Minibinder variants against an Acidobacteriota HAD family hydrolase

The binder covers the exposed edge of a β-strand on its target, a HAD family hydrolase from Acidobacteriota, together with the helices and loops on either side. The surface mixes open backbone groups with nonpolar and charged side chains.

Target sequence: MIRTSLSIHEGTRHMELFDRSQPATILFDLDGTLVDPFLGIKHCLQKISKSYNFPMPEDQQIKDSIGLGMKETLRRLGLFPNIKDLDNALLSFWDAYREEGLFEHELYPGIYSLLHRLKRQGHHIYIVSSKPGIFARRIAYQFDLNLIFDAILGSSLSEEWQSKREVVDTLMASGAIKGRGIMVGDRADDIVAGKIHGLFTIAVAYGYGSPSEIIESQPNLIVQSVAELEQWFQSAFPSDELFDPFNRSE

Starting minibinder, 88 residues: MYSLAELFDFKKELEKELKEEYGLDANVFIEIVAFIDEESGKLLPDVWIHINNPNGGSGEVELEKVDDEDNYEIDFDELYDVIERLKK

Folding the sequences together gives this model.
Amino acid sequence: MIRTSLSIHEGTRHMELFDRSQPATILFDLDGTLVDPFLGIKHCLQKISKSYNFPMPEDQQIKDSIGLGMKETLRRLGLFPNIKDLDNALLSFWDAYREEGLFEHELYPGIYSLLHRLKRQGHHIYIVSSKPGIFARRIAYQFDLNLIFDAILGSSLSEEWQSKREVVDTLMASGAIKGRGIMVGDRADDIVAGKIHGLFTIAVAYGYGSPSEIIESQPNLIVQSVAELEQWFQSAFPSDELFDPFNRSE
Amino acid sequence: MYSLAELFDFKKELEKELKEEYGLDANVFIEIVAFIDEESGKLLPDVWIHINNPNGGSGEVELEKVDDEDNYEIDFDELYDVIERLKK
């Protein structure tokens, strides 16, 4: 168990910032938080490494890149002499991903039950992903997450998305995030985006962010498992405190 | 014409209408494809409304962007065509 960077005093103070009698808006990263994309990404990289004659990266190099965007991953491999070759490799990766890799993702055990509970309590559940939206929604449909969430945000196929902060900026300015917000993710980008906007930040250590990356981003909470994430949500929003079926205040 | 915030209010009203008028316990979600325009640096999202019936299929309607301020139009003919298909 990673000892949380969150002290008992610090954690108590942040939990007291929530109006726990009202629904929250909860933003989840997809890859490394809700689903494990490793095998699908690895197999697609194997296919294009043969087509573009570059050495297959080590498993750890792939894992270190999860959540960063595939164009950036391919750029870091350093195997494309010009931008046109990089763009072609990216499109070839997405073709392989569409045909095979998409079906090789795994939902982290316990995620569906957690999300279903949060939906029944009336929380607003958003997915915010650097993955192209067409793939993010297909993955969500595979795991019946489309029956649960209120919104999904993804990138274009060209991955023009500059930062998760800018997406959250837009959601905040539009009024789409109502009430208090919670950001759940496995990478520093998730935590930083959440903190800039005053969201309560939860880092999941079971994903792909390194321990040092997570600690340095200073999340409000670090959880080691989906079970710990669920335990926190149960403590923060006990079932008998959120809904009265006869309360019409909304 | 709808802003992004108004679309989230609309999805709640649509879920209510689906239940009350058609007996469908559907989940409605908003899909936003985040896209940063290189020239302006602005986020220029494409937006869909998705309707998902737990006992049946799903459908979606792509919204038309109607100005540079992230306002959207819903094609209600398409929307109700989706609803009619889901009633089966």

In the starting model, binder strand 1 pairs with the target through backbone hydrogen bonds, from I30, I32 and A34 to target D150, I152, G154 and S156. Binder helix 1 and strand 2 meet the flanking surface. All structures and outcomes here are computed, and none has been confirmed by experiment. Each candidate is made from, and compared with, the best design so far, called the incumbent.

Candidate 1. The mutations are K to N at position 12 in helix 1, with N to Y at position 27 and V to M at position 28 in strand 1. Binder K12 grazes target H124, and V28 grazes F149 and D150. Binder N27 rests against target L147 and hydrogen-bonds to K119 and the backbone of N146 and F149. In simulations of the complex, this variant binds far less favorably than the incumbent. No reliable pose emerges. Losing the N27 bonds is a plausible cause, though the three mutations are not separated.

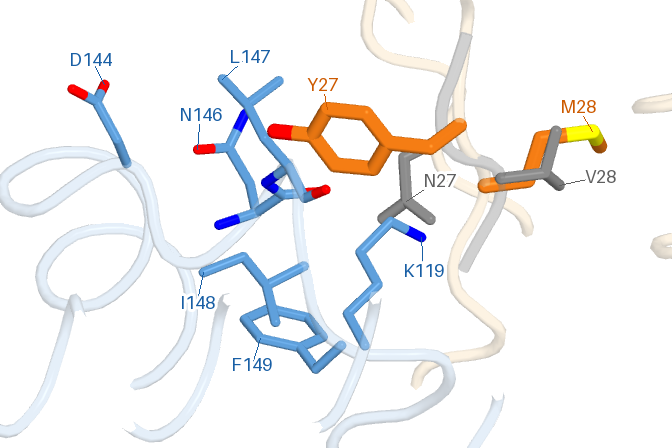
N to Y at position 27 and V to M at position 28, overlaid on the earlier pose near target K119, N146 and F149, with old side chains gray, new ones orange and target residues blue. Dashes in these pictures mark polar contacts in a single prediction; the discussion ignores those that don't recur across predictions.

Candidate 2. The mutation is F to E at position 29 in strand 1, where the ring lies against target Y141, N146, F149, D150 and I152. This variant is expected to bind much less tightly than the incumbent. Its placement is uncertain, but glutamate would probably bury a charge on a largely nonpolar patch beside the acidic D150.

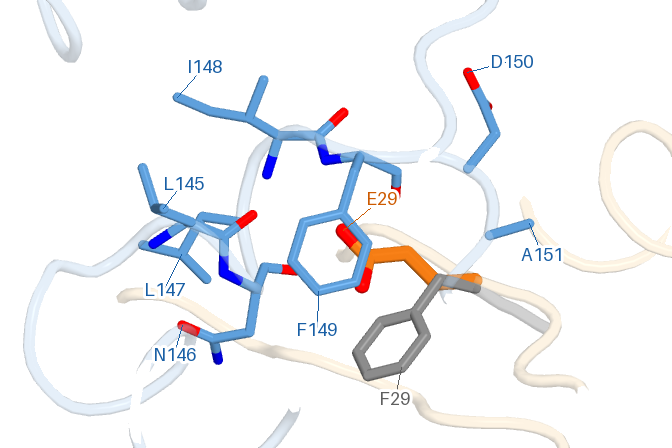
F to E at position 29, overlaid on the earlier pose near target N146, F149 and D150.

Candidate 3. N to F at position 27 replaces the amide that bonds to target K119 and the backbone of N146 and F149. For this mutation, the predicted binding verdict is strongly unfavorable. The complex has no dependable pose. Position 27 is evidently sensitive on its own, likely because a phenyl ring cannot supply the amide's hydrogen bonds.

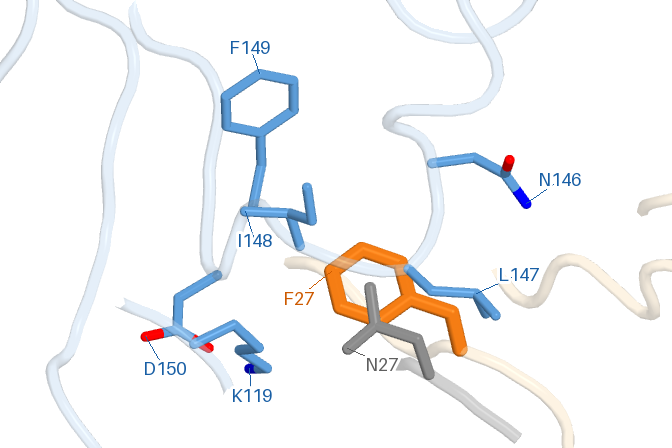
N to F at position 27, with target K119, N146, L147 and F149.

Candidate 4. This combines N to L at position 27, V to K at position 28 and N to M at position 52 in strand 2. Binder N27 bonds to target K119 and the loop backbone, V28 brushes F149 and D150, and N52 touches and hydrogen-bonds to Y141 and N146. The computed call is binding much weakened relative to the incumbent. New contacts cannot be assigned. Leucine is close to asparagine in size, so lost polarity at the two amide positions is a reasonable explanation, although the new lysine may contribute.

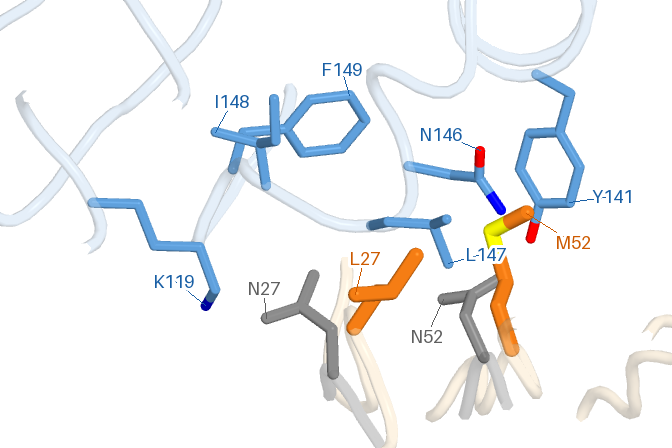
N to L at position 27 and N to M at position 52, overlaid on the earlier pose near target K119, Y141 and N146.

Candidate 5. The mutations are K to D at position 12, F to L at position 29 and I to L at position 32. Binder K12 grazes target H124, F29 covers the patch around Y141, F149 and I152, and I32 touches L153 while its backbone pairs with I152 and G154. Set against the incumbent, the variant has superior predicted binding, and all three mutations are carried forward. Binder L29 contacts target N146, F149, A151 and I152, L32 keeps the old contacts, and D12 sits near the like-charged D150. Binder H50 gains contact with target R137 and N52 gains a bond to the N146 backbone, while A34 loses its bond to S156. The smaller residue at 29 may let strand 2 settle closer, but no single mutation can be credited.

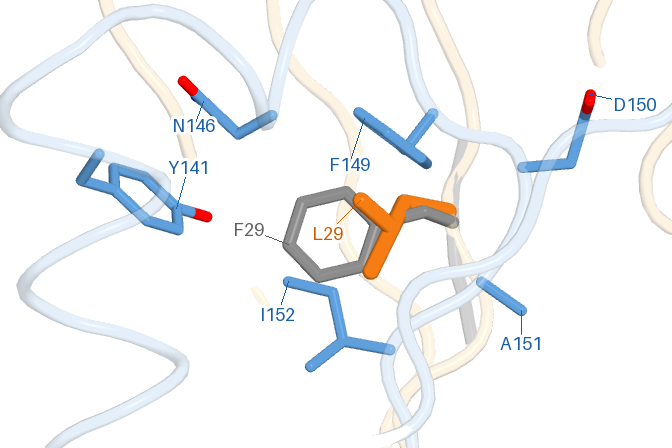
F to L at position 29, with target Y141, N146, F149, A151 and I152.

Candidate 6. D to E at position 9 in helix 1 comes with L to F at position 29 and N to H at position 52. Binder D9 forms a salt bridge with target K178, L29 fills the patch by F149 and I152, and N52 bonds to Y141 and N146. In the prediction, this set seems to hurt binding badly. It yields no trustworthy pose. Since the starting design docks with F29, suspicion falls on histidine disrupting the N52 bonds, though this is not tested alone.

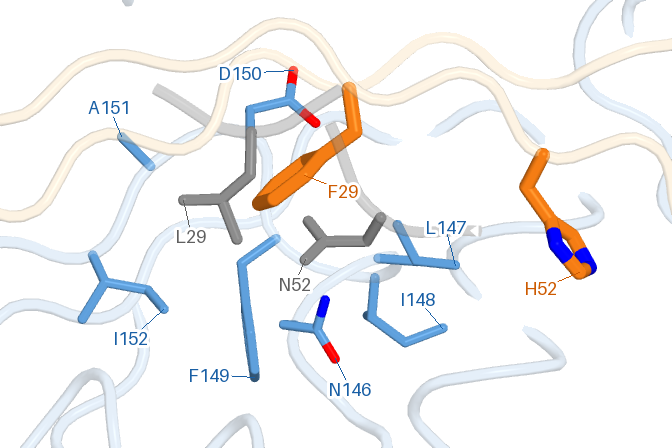
L to F at position 29 and N to H at position 52, with target N146, F149 and I152.

Candidate 7. S to A at position 58 removes a strand 3 hydroxyl from a residue that skims target Y141 and N146. In simulations, the variant binds about as favorably as the incumbent, which is retained. Alanine still skims Y141, suggesting that the hydroxyl adds little.

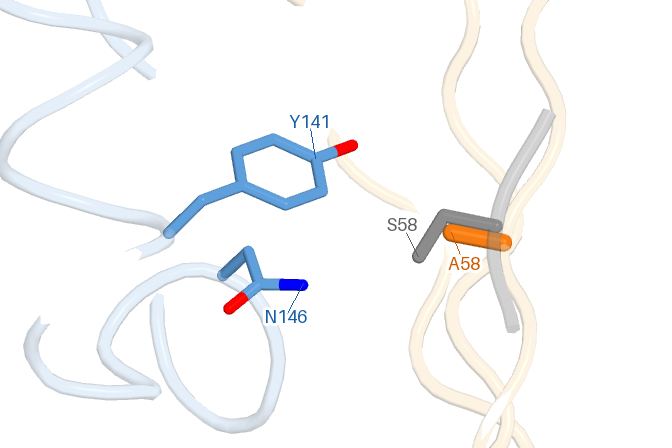
S to A at position 58, with target Y141 and N146.

Candidate 8. D to L at position 9 replaces the salt-bridge partner of target K178. The variant is expected to bind about as well as the incumbent and is not kept. Leucine only brushes target S249. Binder I36 gains a backbone hydrogen bond to target E160, and K11 comes near the like-charged R248. The salt bridge may be worth little, or these changes may offset one another.

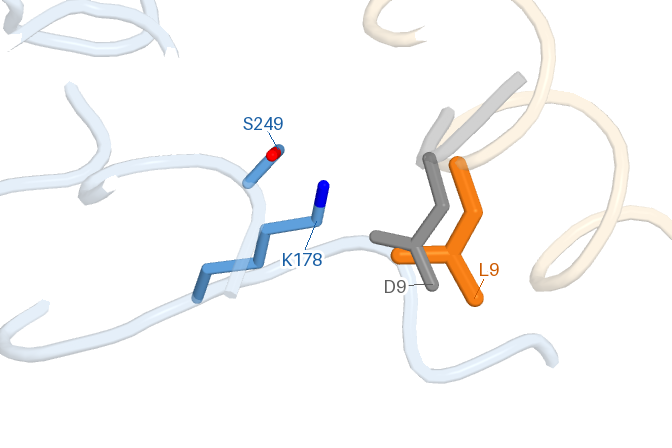
D to L at position 9, with target K178 and S249.

Candidate 9. The mutations are K to R at position 11 in helix 1, E to D at position 31 in strand 1 and Y to A at position 72 in a loop. Binder K11 and E31 form salt bridges with target D150 and R137 respectively, while Y72 has no lasting target contact. The modelled verdict on binding is strongly unfavorable. The binder cannot be placed with confidence. Both charges are preserved, so the shorter reach of aspartate could matter, as could the bulkier arginine or an effect of alanine on the binder's fold.

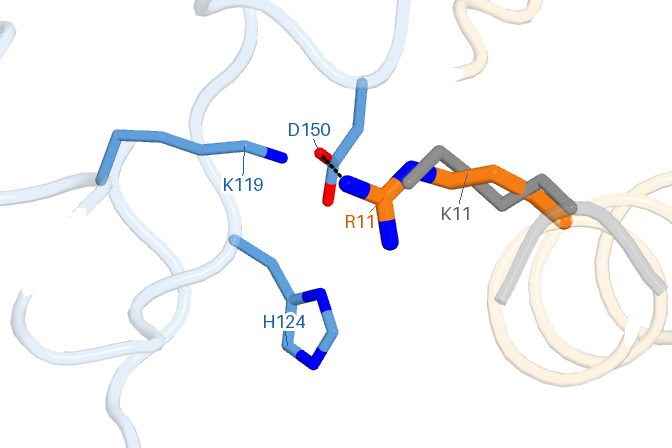
K to R at position 11, with target K119, H124 and D150.

Candidate 10. N to W at position 27 puts an indole in place of the amide bonded to target K119, N146 and F149. The predicted call is greatly weakened binding relative to the incumbent. Tryptophan touches target L147 and bonds to its backbone, but the original bonds are gone. Binder L29 and H50 lose packing against target N146 and Y141 respectively, and N52 loses its bond to the N146 backbone. As with the other replacements here, the likely problem is a failure to reproduce asparagine's bonding pattern.

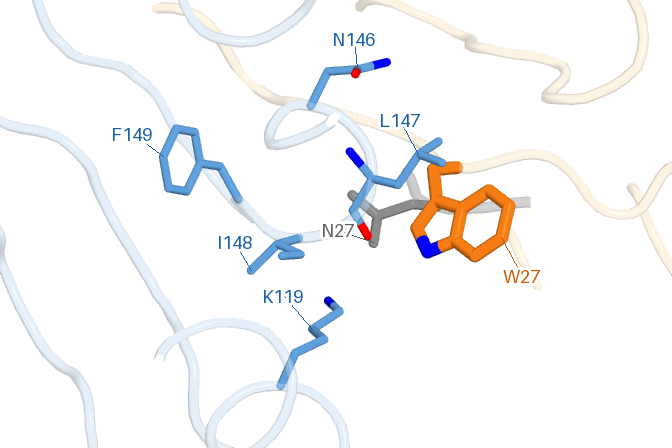
N to W at position 27, with target K119, N146, L147 and F149.

Candidate 11. L to E at position 29 changes the side chain nestled among target N146, F149, A151 and I152. Compared with the incumbent, its computed binding is far inferior. No convincing pose is found. Glutamate fares poorly in place of either phenylalanine or leucine, which points to a need for a nonpolar residue here.

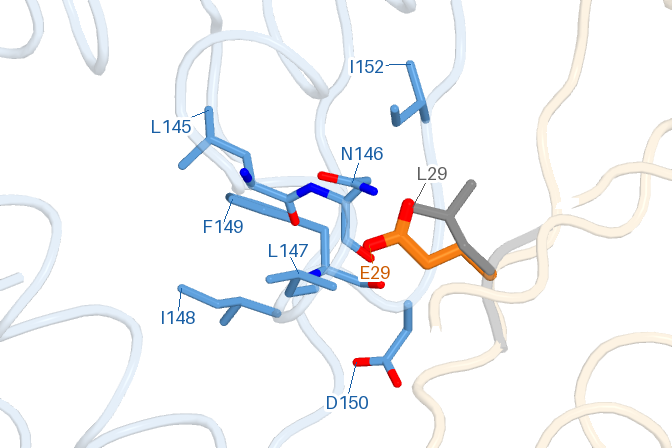
L to E at position 29, overlaid on the earlier pose near target N146, F149, D150 and I152.

Candidate 12. E to K at position 15 in helix 1 joins H to V at position 50 and N to E at position 52 in strand 2. Binder E15 lies near the like-charged target D150, H50 touches R137 and bonds to Y141, and N52 bonds to Y141 and N146. As modelled, the combination appears to harm binding severely. Binder K15 now lies near another like charge, target K119, and V50 touches only R137. Binder E52 and E60 both form salt bridges with R137, while N27 loses its bond to K119. The added ion pairs apparently cannot make up for the lost hydrogen bonds.

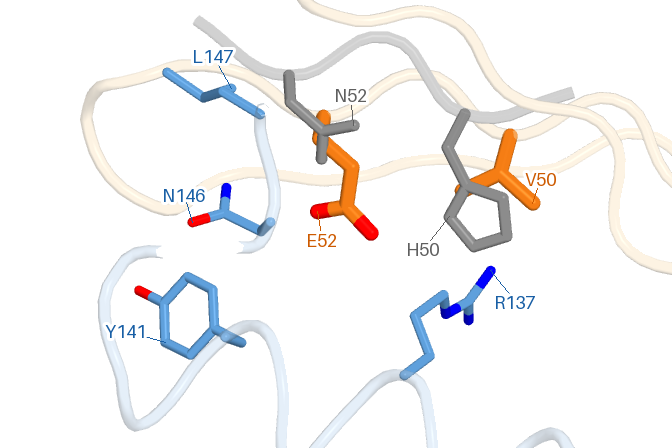
N to E at position 52 and H to V at position 50, with target R137, Y141 and N146.

Candidate 13. L to V at position 43 shortens a strand 2 side chain that leans on target T170. The simulated complex binds about as favorably as the incumbent, so leucine stays. Valine scarcely reaches T170, while binder A34 regains its backbone bond to target S156. A small loss and a small gain may cancel.

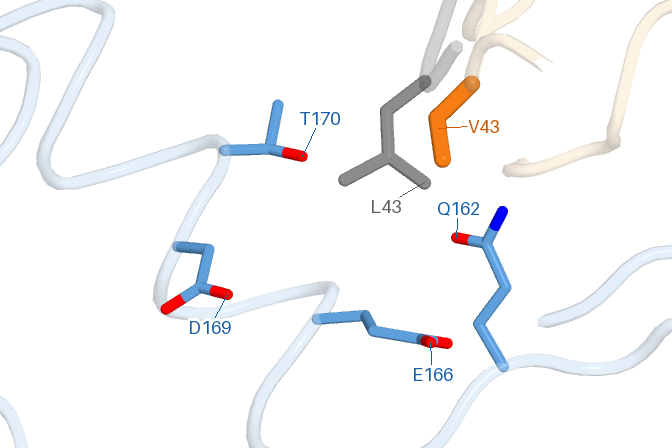
L to V at position 43, with target E166 and T170.

Candidate 14. The mutations are K to R at position 11 and, in strand 2, W to D at position 48 and H to V at position 50. Binder K11 pairs with target D150, W48 grazes R137, and H50 lies against R137 and Y141, bonding to the latter. The variant is predicted to bind much less tightly than the incumbent. R11 keeps the salt bridge and D48 still grazes R137, but V50 makes only glancing contact. Binder A5 and L29 also lose contact with target G175 and N146 respectively. Loss of the histidine, shared with candidate 12, is a plausible cause, though removing the tryptophan could also unsettle the binder's sheet.

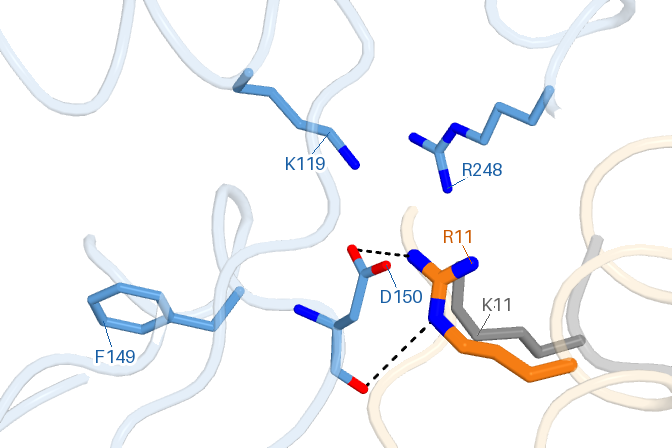
K to R at position 11, with target K119, D150 and R248.

Candidate 15. P to F at position 45 replaces a strand 2 proline that rests on target T170. The predicted binding verdict is favorable, and the variant becomes the incumbent. Phenylalanine reaches target L153 as well as T170. Binder A34 regains its backbone bond to target S156, I36 meets W161, and L43 meets V167. The ring probably fills nonpolar space between the target's strand and helix, and removing proline may also make strand 2 more regular.

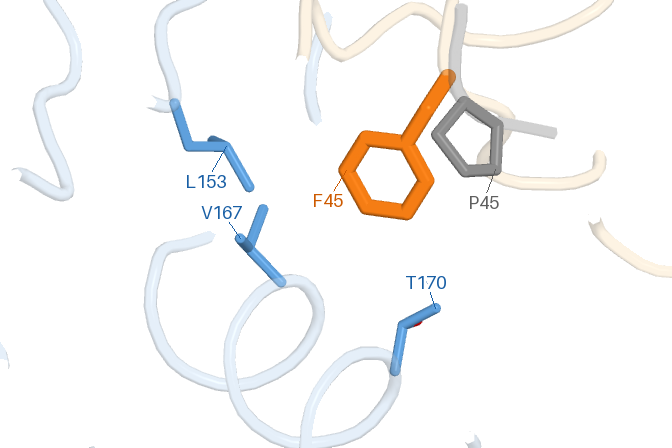
P to F at position 45, with target L153, V167 and T170.

Candidate 15 is the best design overall, with predicted binding far better than the start. It carries K to D at position 12, F to L at position 29, I to L at position 32 and P to F at position 45.

Final sequence: MYSLAELFDFKDELEKELKEEYGLDANVLIELVAFIDEESGKLLFDVWIHINNPNGGSGEVELEKVDDEDNYEIDFDELYDVIERLKK

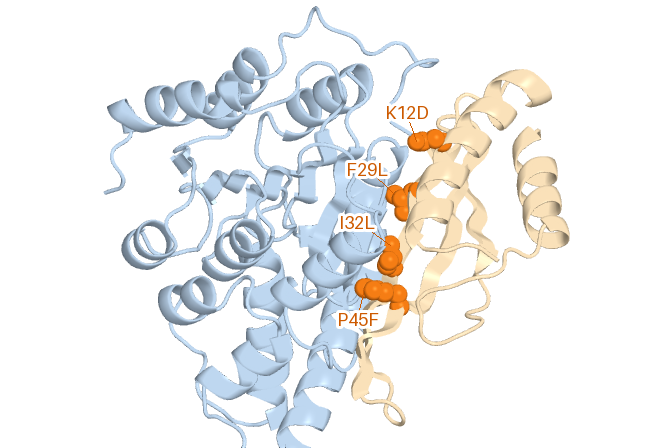
The final complex, with the target pale blue, the binder pale orange and side chains that differ from the start as orange spheres.

The predictions favor a binder that pairs its backbone at positions 30, 32 and 34 with the target's strand edge and supports it with nonpolar side chains. These include phenylalanine at 45, against target L153 and T170, and a hydrophobic residue at 29, where leucine's advantage is seen only alongside other mutations. The clearest polar preference is asparagine at 27, bonding to target K119 and the loop backbone. Binder H50 and N52, facing target Y141 and N146, and the K11 and E31 salt bridges also look worth keeping, although that evidence comes from combined mutations. Positions 9, 43 and 58 tolerate the single substitutions tried. The predictions argue against glutamate at 29, aromatic or aliphatic replacements at 27, and trading the strand 2 hydrogen bonds for extra salt bridges to target R137.